# Refining an antibody Fv against a UPF0033 domain

The target is a UPF0033 domain-containing protein, possibly represented here by just one of its domains. The binding site spans helices and neighbouring loops, with a nonpolar patch bordered by charged side chains.

Target sequence: MSEEIKVDLEIDCSGLSCPLPILKTKKAINSLTEGQVLKVISTDPGSNQDMPSWSKRTGNPILKTEEEGGSFVYYIQSK

Starting Fv: VH: QVQLVQSGAEVKKPGASVKVSCKAFGYLDPDSLIHWVRQAPGQGLEWVGWITIRNGHTNYAQKFQGRVTMTRDTSISTAYMELSRLRSDDTAVYYCARSDLFEMDLDIWGQGTMVTVSS VL: DIQMTQSPSSVSASVGDRVTIACRASESVDDDVNWYQQRPGKAPQLLIYAASSLYSGVPSRFSGSGSGTDFTLTINSLQPEDFATYYCQQDEDIPFTFGGGTKLEIK

In silico complex, binder last:
């Protein structure tokens, strides 16, 4: 059985295009403490390339990704 | 390593448009942004907007929305800024500058393009 | 829009002096502040990013500090090539905004 990830903060980037979802993700992560989880919702397919690249660059791992009704959802843990 | 070289100075009348080019020499990572920043004579720096290299997506400062268009042509490694309905207070040096997608500091700048708007 | 207020607007100093330039943001920008040097007739050049990180090739006499709303650029042991205008800039949120500049002149 799959356990739902506990989310500490959610941001909705729907309708925004690269690089705005990344800028908002960076801003939101700065408000979190180590180990907390950010949920990011994006409708830009470019996020499927940008979010993993950002995660790798910054060391904030993506715990899970989902696709829900044309949206892409990322669960990112603050380092 | 990457160098940005801009087109030459322009003199325009009020109501005209200007298009400034910014050519990248060397490798420009597709995850780069080209920003445009202007400086009126004797004044400070003002951010105009950016364009992403990979997808051509743009964001403009609100005061330029509706008058500025930024484009790029990846086949010749060149970004452009077009400003329409010019006014005398658009007289400035226009710089292009690079950042990457992840850190927004402007680490490489073009030499600047003087645009003079006079009647 | 986030306002960046820079002071002083000008400073007169001698070679060897220590100079401090202040920048204040109208709301918190965390450490998302960059500092640029602009010599007369030239494009700006990046000195400091992320409030305190020295850009590659910049002399160690330059340093930055601060977080939140209050930031400083410090030049230790001023050199002749340091006479220029200095700008702070926030890159926390668009539109990115610059301080009004500080012109550093030789005494």
């Amino acid at each position: 059985m799959s356990e739902e990830i506990k989310v500490d903060l959610e941001i909705d980037c729907s309708g925004l295009s690269c690089p705005l979802p990344i800028l908002k993700t960076k801003k939101a992560i700065n408000s979190l403490t180590e180990g907390q989880v950010l949920k990011v919702i994006s409708t830009d397919p470019g996020s499927n390339q940008d979010m993993p690249s950002w995660s790798k660059r910054t060391g904030n791992p993506i715990l899970k990704t989902e696709e829900e009704g044309g949206s892409f959802v990322y669960y990112i843990q603050s380092k | 390593q990457v160098q940005l070289v801009q087109s030459g100075a322009e003199v325009k009348k009020p109501g005209a448009s200007v298009k400034v080019s910014c050519k990248a020499f060397g490798y420009l990572d597709p995850d780069s942004l080209i920003h445009w920043v202007r400086q009126a004579p004797g004044q400070g720096l003002e951010w105009v907007g950016w364009i992403t290299i990979r997808n051509g997506h743009t964001n403009y400062a609100q005061k330029f929305q509706g008058r500025v268009t930024m484009t790029r042509d990846t086949s010749i490694s060149t970004a452009y800024m077009e400003l329409s309905r010019l006014r005398s207070d658009d007289t400035a040096v226009y710089y292009c500058a690079r950042s990457d997608l992840f850190e927004m500091d402007l680490d490489i700048w073009g030499q600047g393009t003087m645009v003079t708007v006079s009647s | 829009d986030i306002q960046m207020t820079q002071s002083p607007s000008s400073v007169s100093a001698s070679v060897g002096d220590r100079v401090t330039i202040a920048c204040r943001a109208s709301e918190s920008v965390d450490d998302d502040v960059n500092w640029y040097q602009q010599r007369p007739g030239k494009a700006p050049q990046l000195l400091i990013y992320a409030a305190s990180s020295l850009y590659s090739g910049v002399p160690s006499r330059f340093s930055g500090s601060g977080s939140g709303t209050d930031f400083t650029l410090t030049i230790n042991s001023l050199q002749p090539e340091d006479f220029a205008t200095y700008y702070c800039q926030q890159d926390e949120d668009i539109p990115f905004t610059f301080g009004g500049g500080t012109k550093l002149e030789i005494k």

Numbering is sequential along each chain. Binder residues are marked VH or VL, and unmarked residues belong to the target. The nonpolar patch includes Pro19, Leu20, Ile22, Leu23 and Trp54. Lys24, Lys26, Lys27 and Arg57 supply positive charge, and Asp44 and Asp50 negative charge.

All structures and binding outcomes here are predicted, not measured. Each candidate is built from the best design so far, called the reference, and its substitutions carry forward only if it improves on that design.

## Candidate 1

VH R54L replaces an arginine resting against Gln49, and VH F102Y alters a ring contacting Ser53, Trp54 and Arg57. Predicted binding is down against the reference. The leucine hardly reaches Gln49, while the tyrosine keeps the ring's partners. Losing the long, charged arginine is the likelier cause, although neither substitution is tested alone.

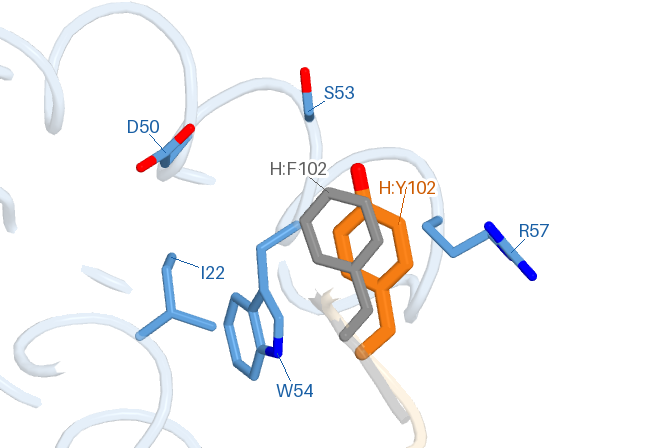
VH F102Y, with the old side chain gray, the new one orange, and target residues Ile22, Asp50, Ser53, Trp54 and Arg57 blue. Throughout, dashed lines are the polar contacts of just the one model drawn; the text follows the consensus of the predictions, so the two can differ.

## Candidate 2

VH F102Y returns with VH H57S, which replaces a histidine that touches Ser17 and Cys18 and hydrogen-bonds to the Cys18 backbone. The pair makes computed binding essentially no different. Serine retains only the packing against Cys18, tyrosine keeps the ring's contacts, and VL Asp93 gains a salt bridge to Lys24. The histidine's hydrogen bond appears replaceable.

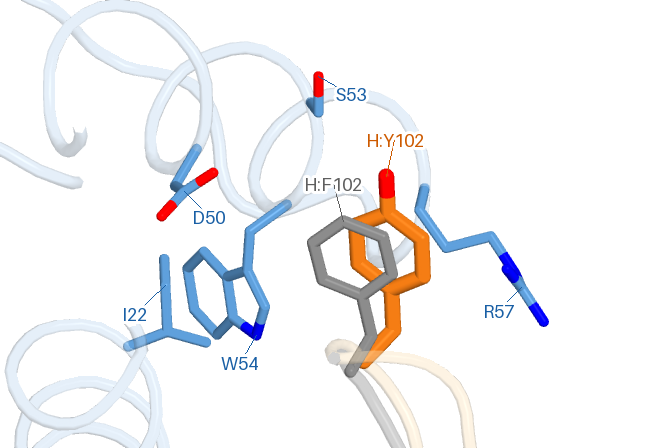
VH F102Y beside Ser53, Trp54 and Arg57.

## Candidate 3

VH R54G removes the arginine at Gln49, and VL D32K reverses the charge of an aspartate paired with Lys26. These CDR-H2 and CDR-L1 substitutions weaken modelled binding. Glycine makes no lasting contact, and the new lysine only grazes Lys26 and Asn30. VH Thr52 loses Pro19, although VH Phe102 gains contact with Ile22 and a backbone hydrogen bond with Lys26. Charge repulsion and the missing arginine may both contribute.

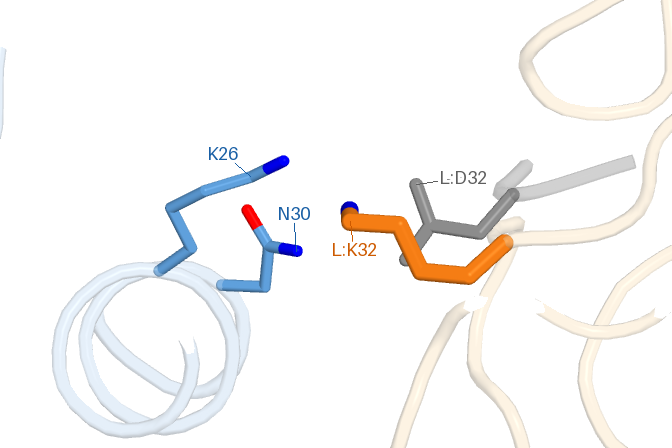
VL D32K with Lys26 and Asn30.

## Candidate 4

VH N59F replaces an asparagine lying against Leu20, and VL D93E lengthens an aspartate with no stable partner. Relative to the reference, this is predicted to be a roughly equivalent binder. The phenylalanine does not engage the target, and VH His57 loses its packing against Cys18. VL Glu93 and VL Glu92 form salt bridges with Lys27, perhaps offsetting those losses.

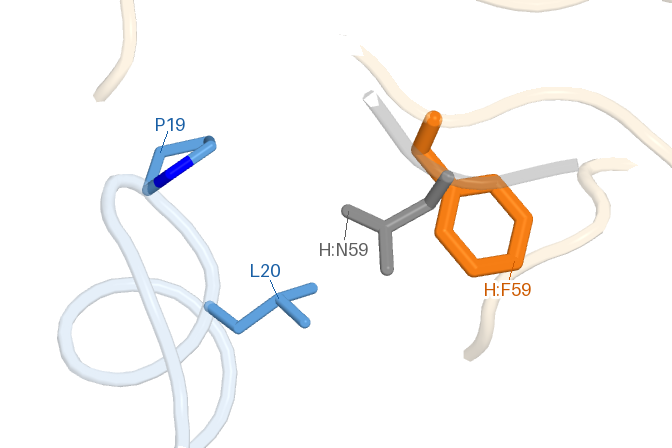
VH N59F with Pro19 and Leu20.

## Candidate 5

VH D100P replaces an aspartate salt-bridged to Arg57, and VH L101I reshapes a leucine touching Pro19. Computed binding falls below that of the reference. Isoleucine still meets Pro19 and VH Phe102 gains Ile22, but the salt bridge is gone. Besides removing the charge, proline restricts the backbone, which may not suit CDR-H3.

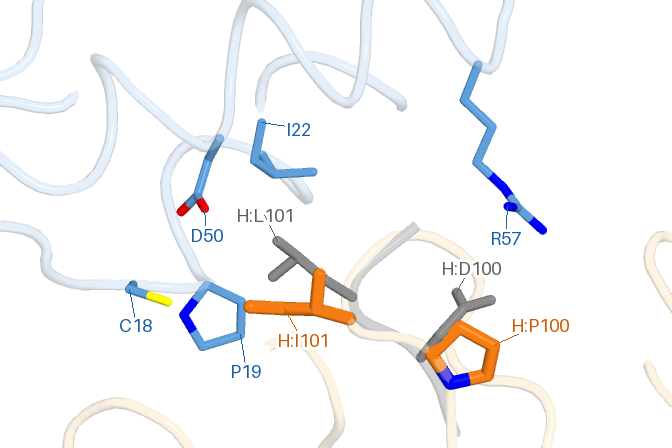
VH D100P and L101I with Cys18, Pro19, Ile22, Asp50 and Arg57.

## Candidate 6

VH D100S and VL D32S replace the aspartates paired with Arg57 and Lys26, respectively. They make little difference to predicted binding. VH Ser100 only brushes Arg57, and VL Ser32 has no regular partner. These salt bridges thus seem dispensable, suggesting that their loss alone does not explain candidates 3 and 5.

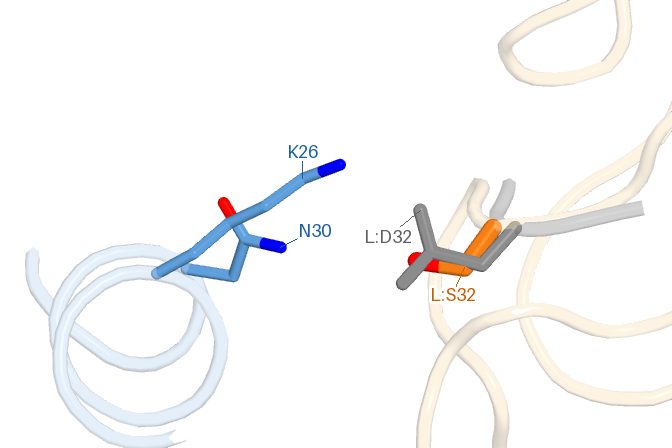
VL D32S with Lys26 and Asn30.

## Candidate 7

VH N59R changes the asparagine at Leu20, while VH F102Y again alters the ring beside Trp54. These CDR-H2 and CDR-H3 substitutions are predicted to weaken binding. Both new residues keep their predecessors' partners, so the contacts offer no explanation. Since the tyrosine is tolerated in candidate 2, suspicion falls on the arginine, which brings positive charge toward a lysine-rich helix.

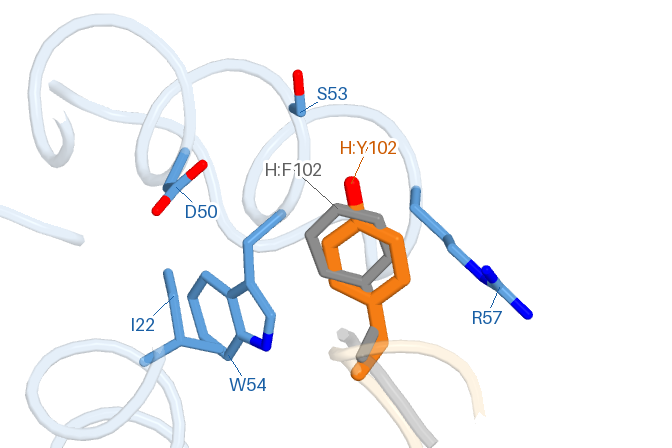
VH F102Y among Ile22, Asp50, Ser53, Trp54 and Arg57.

## Candidate 8

VH L33M replaces a leucine that just reaches Pro19, and VH W50M a tryptophan covering Pro19 and Leu20. Compared with the reference, the modelled Fv is a poorer binder. VH Met33 and VH Met50 both meet Pro19, but the latter misses Leu20, and VH Thr52 loses Pro19. A flexible methionine probably cannot reproduce the broad, rigid face of the indole ring.

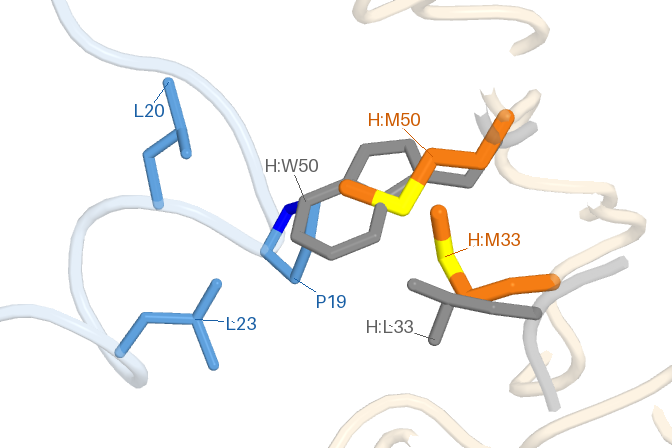
VH L33M and W50M with Pro19, Leu20 and Leu23.

## Candidate 9

VH T52E replaces a threonine against Cys18 and Pro19, and VH N59L replaces the asparagine at Leu20. Expected binding drops relative to the reference. Leucine preserves the Leu20 contact, but glutamate sits close to Asp50, and VH Arg54 loses Gln49. Repulsion between the carboxylates is a plausible cause.

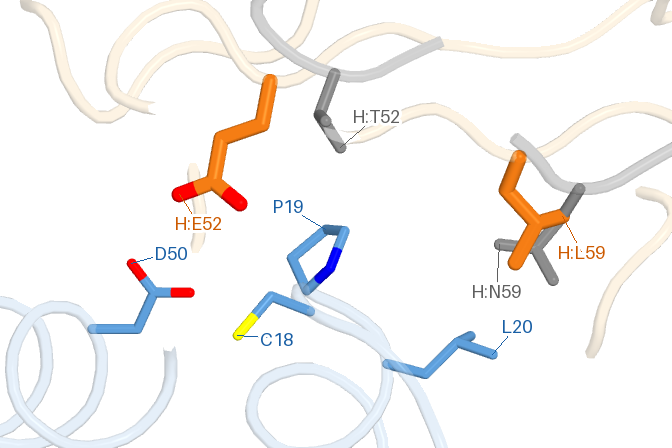
VH T52E and N59L with Cys18, Pro19, Leu20 and Asp50.

## Candidate 10

VH H57D replaces the histidine at Ser17 and Cys18, and VL E92S shortens a glutamate lying along Lys27. Together they make predicted binding stronger, and this candidate becomes the reference. Serine hydrogen-bonds to Lys27. The aspartate gives up the histidine's contacts and approaches the like-charged Asp44, while VH Thr52 loses Pro19. The serine's hydrogen bond may help, but the contacts explain the gain only in part.

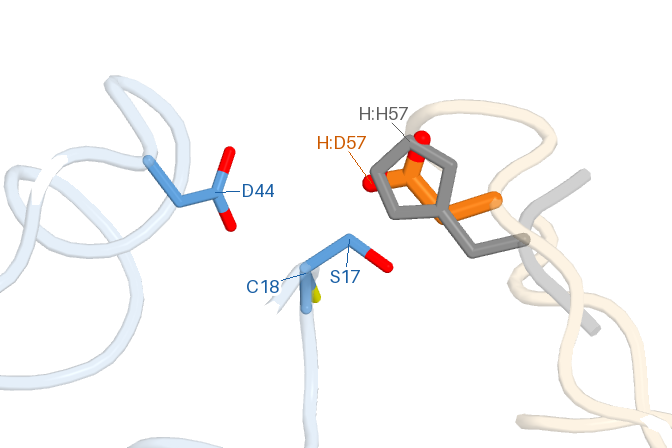
VH H57D with Ser17, Cys18 and Asp44.

## Candidate 11

VH L33Y enlarges a leucine that now rests on Pro19, and VH D57P replaces the aspartate near Asp44. These CDR-H1 and CDR-H2 substitutions greatly weaken computed binding. Tyrosine keeps Pro19 and the new proline scarcely meets Cys18, while VH Thr52 loses Cys18 and VH Leu101 loses Pro19. The bulky ring, the constrained backbone or both may unsettle neighbouring residues.

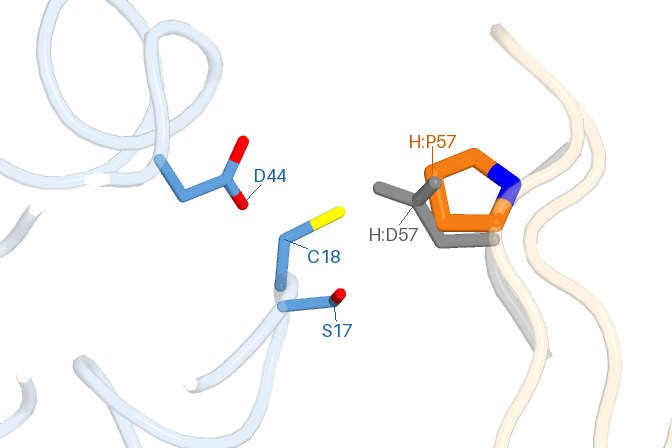
VH D57P with Ser17, Cys18 and Asp44.

## Candidate 12

VH D29E changes a residue with no persistent contact, and VH L101W enlarges a leucine touching Pro19 and Asp50. The result is predicted to bind about as well as the reference. Glutamate stays unengaged, while tryptophan reaches Ile22, Asp50, Ser53 and Trp54 but leaves Pro19. VH Phe102 trades Ser53 for Thr58, and VH Asp100 loses its bridge to Arg57. Gains and losses appear to cancel.

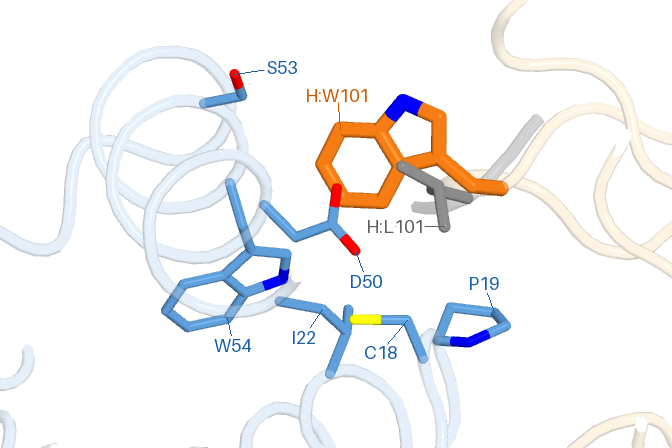
VH L101W with Pro19, Ile22, Asp50, Ser53 and Trp54.

## Candidate 13

VH L101T shrinks that same leucine, and VL S28R replaces a serine at the fringe of Lys27. Modelled binding is level with the reference. Threonine keeps Pro19 but not Asp50, arginine finds no stable partner, and VL Phe96 gains Leu23. VH position 101 seems to accept a range of sizes.

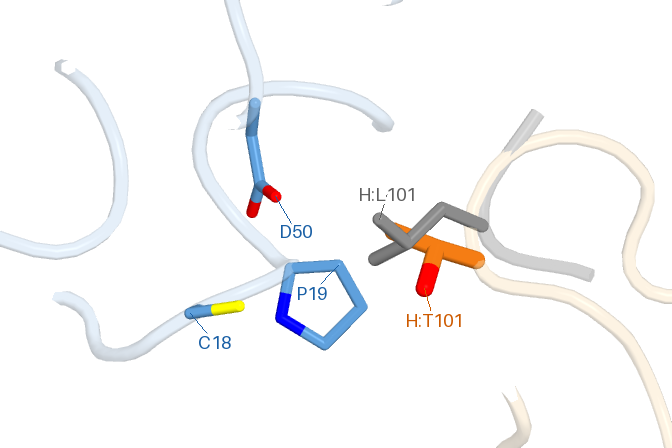
VH L101T with Cys18, Pro19 and Asp50.

## Candidate 14

VH L101I changes the leucine at Pro19 and Asp50. VH E103D shortens a glutamate that pairs with Lys26 in the starting design but is unengaged in the reference. The substitutions make predicted binding stronger, and both carry forward.

Isoleucine fits against Cys18 and Pro19, aspartate forms a salt bridge with Arg57, and VL Phe96 gains Leu23. Each substitution preserves chemical character, so better geometry is the likely benefit, although the credit cannot be divided. The result also points to proline as the liability in candidate 5.

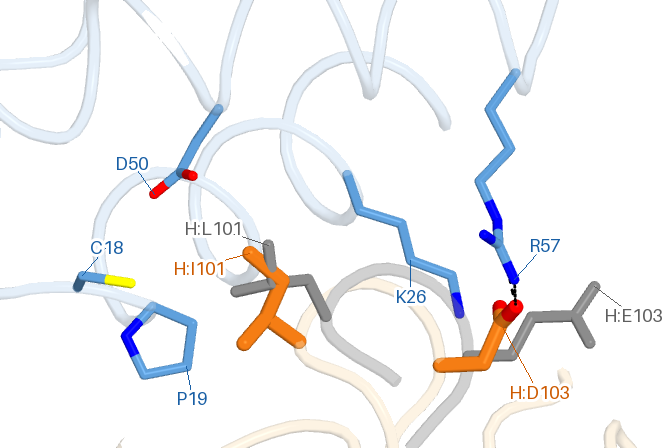
VH L101I and E103D with Cys18, Pro19, Lys26, Asp50 and Arg57.

## Candidate 15

VH T52W enlarges the threonine at Cys18, and VH M104L replaces a methionine spanning Pro19 and Leu23. These CDR-H2 and CDR-H3 substitutions sharply weaken expected binding. Tryptophan still touches Cys18, and leucine keeps only Leu23. VH Ile101 loses Cys18 and VH Phe102 loses Ile22, suggesting that the large ring crowds CDR-H3.

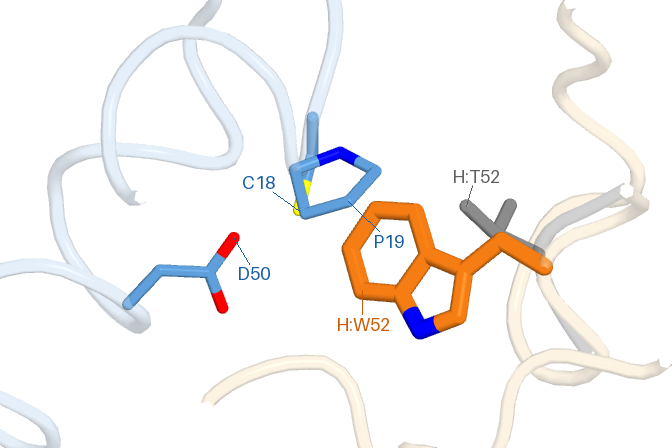
VH T52W with Cys18, Pro19 and Asp50.

## Candidate 16

VH M104L recurs, now with VH D31N. That aspartate lies near Asp50 in the starting design but has no consistent contact in the reference. The Fv is predicted to be a better binder and becomes the new reference.

Asparagine remains unengaged, leucine only skims Leu23, and VL Phe96 loses Leu23, but VH Thr52 gains a hydrogen bond to the Cys18 backbone. That bond or reduced charge repulsion might help, though the substituted residues' own contacts do not explain the gain. The comparison implicates VH T52W in candidate 15.

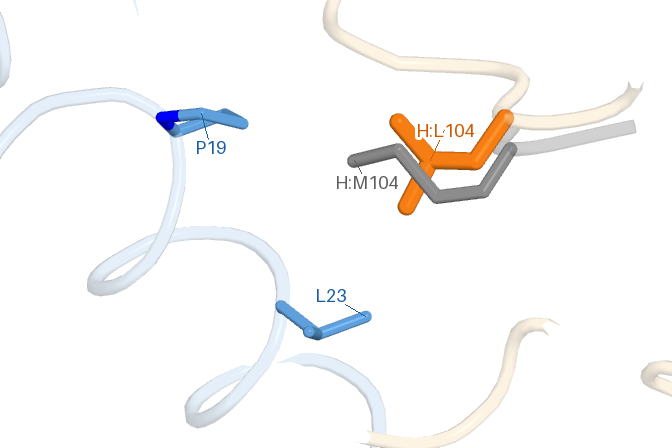
VH M104L with Pro19 and Leu23.

## Candidate 17

VH L106F and VL S53N alter residues without sustained target contacts. Computed binding stays about level with the reference. Neither new side chain engages the target. The bridges from VH Asp100 to Arg57 and from VL Asp93 to Lys24 disappear, again suggesting that some charge pairs contribute little.

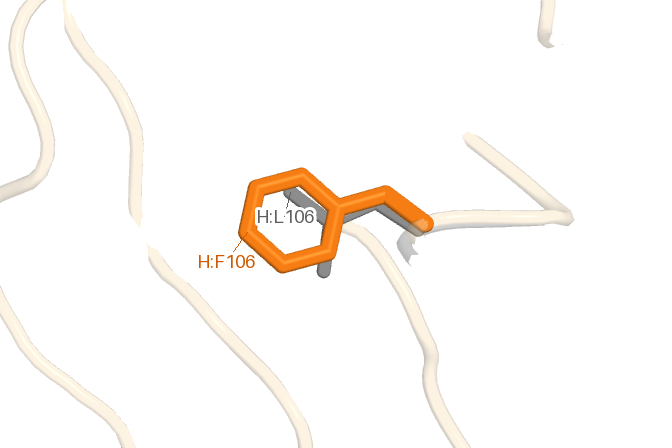
VH L106F, with no target residue close enough to be drawn.

## Candidate 18

VH L33V and VL I94V trim side chains touching Pro19 and Leu20, respectively. They leave predicted binding about the same. VL Val94 keeps Leu20, but VH Val33 disengages, VH Thr52 loses its hydrogen bond and VH Asn59 loses Leu20. Smaller aliphatic residues seem tolerated, although the contacts do not show why these losses cost so little.

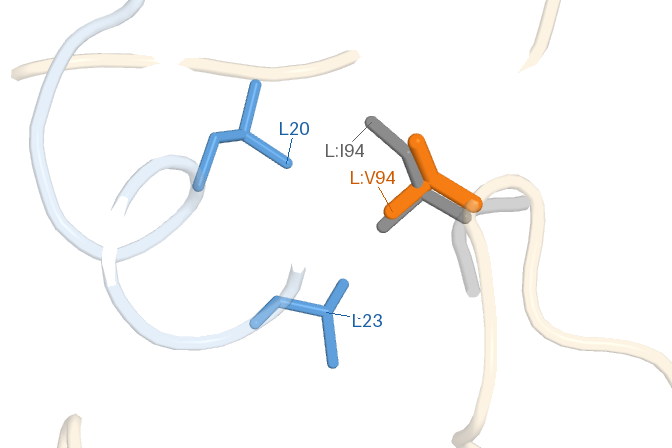
VL I94V with Leu20 and Leu23.

## The final design

Candidate 16 is the best overall, carrying VH D31N, H57D, L101I, E103D and M104L together with VL E92S. Its predicted binding is far better than that of the starting design, and its interface is modelled with confidence.

Final Fv: VH: QVQLVQSGAEVKKPGASVKVSCKAFGYLDPNSLIHWVRQAPGQGLEWVGWITIRNGDTNYAQKFQGRVTMTRDTSISTAYMELSRLRSDDTAVYYCARSDIFDLDLDIWGQGTMVTVSS VL: DIQMTQSPSSVSASVGDRVTIACRASESVDDDVNWYQQRPGKAPQLLIYAASSLYSGVPSRFSGSGSGTDFTLTINSLQPEDFATYYCQQDSDIPFTFGGGTKLEIK

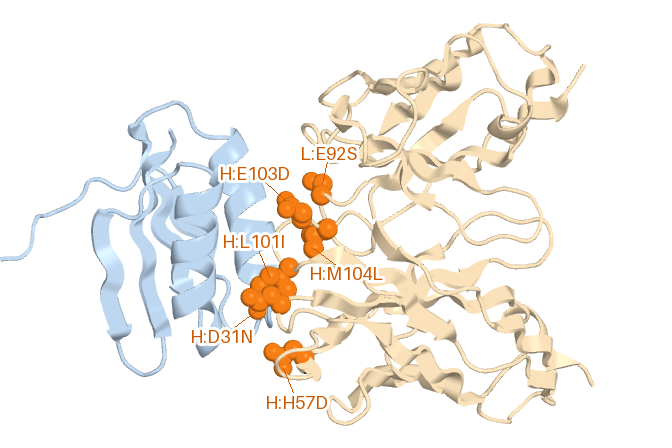
The final complex, with the target pale blue, the binder pale orange and the side chains that differ from the start as orange spheres.

## What this target wants from a binder

The predictions favor nonpolar cover for Pro19 and Leu20. VH Trp50 spans both, supported by aliphatic side chains at VH 33, VH 101 and VL 94. VH Phe102 provides an aromatic ring against Ile22, Asp50, Ser53, Trp54 and Arg57, where tyrosine shows no advantage.

Small polar residues suit the loop at Ser17 and Cys18: VH Thr52 hydrogen-bonds to the Cys18 backbone and VH Asn59 to Ser17, while VH Asp57 rests against Ser17 despite the nearby Asp44. Arginine is favored at VH 54, where it pairs with Asp50 in the final model.

Acidic or small polar residues suit the basic rim. VH Asp100 and VH Asp103 meet Arg57, VL Asp32 meets Lys26, and VL Asp93 meets Lys24, while VL Asp30 hydrogen-bonds to Asn30. Several of these salt bridges can be lost at little predicted cost.

Because the substitutions come in pairs, the cautions are inferences. The predictions favor avoiding bulk or negative charge at VH 52, positive charge at VH 59 or VL 32, proline at VH 57 or VH 100, a large ring at VH 33, and the removal of VH Trp50 or VH Arg54.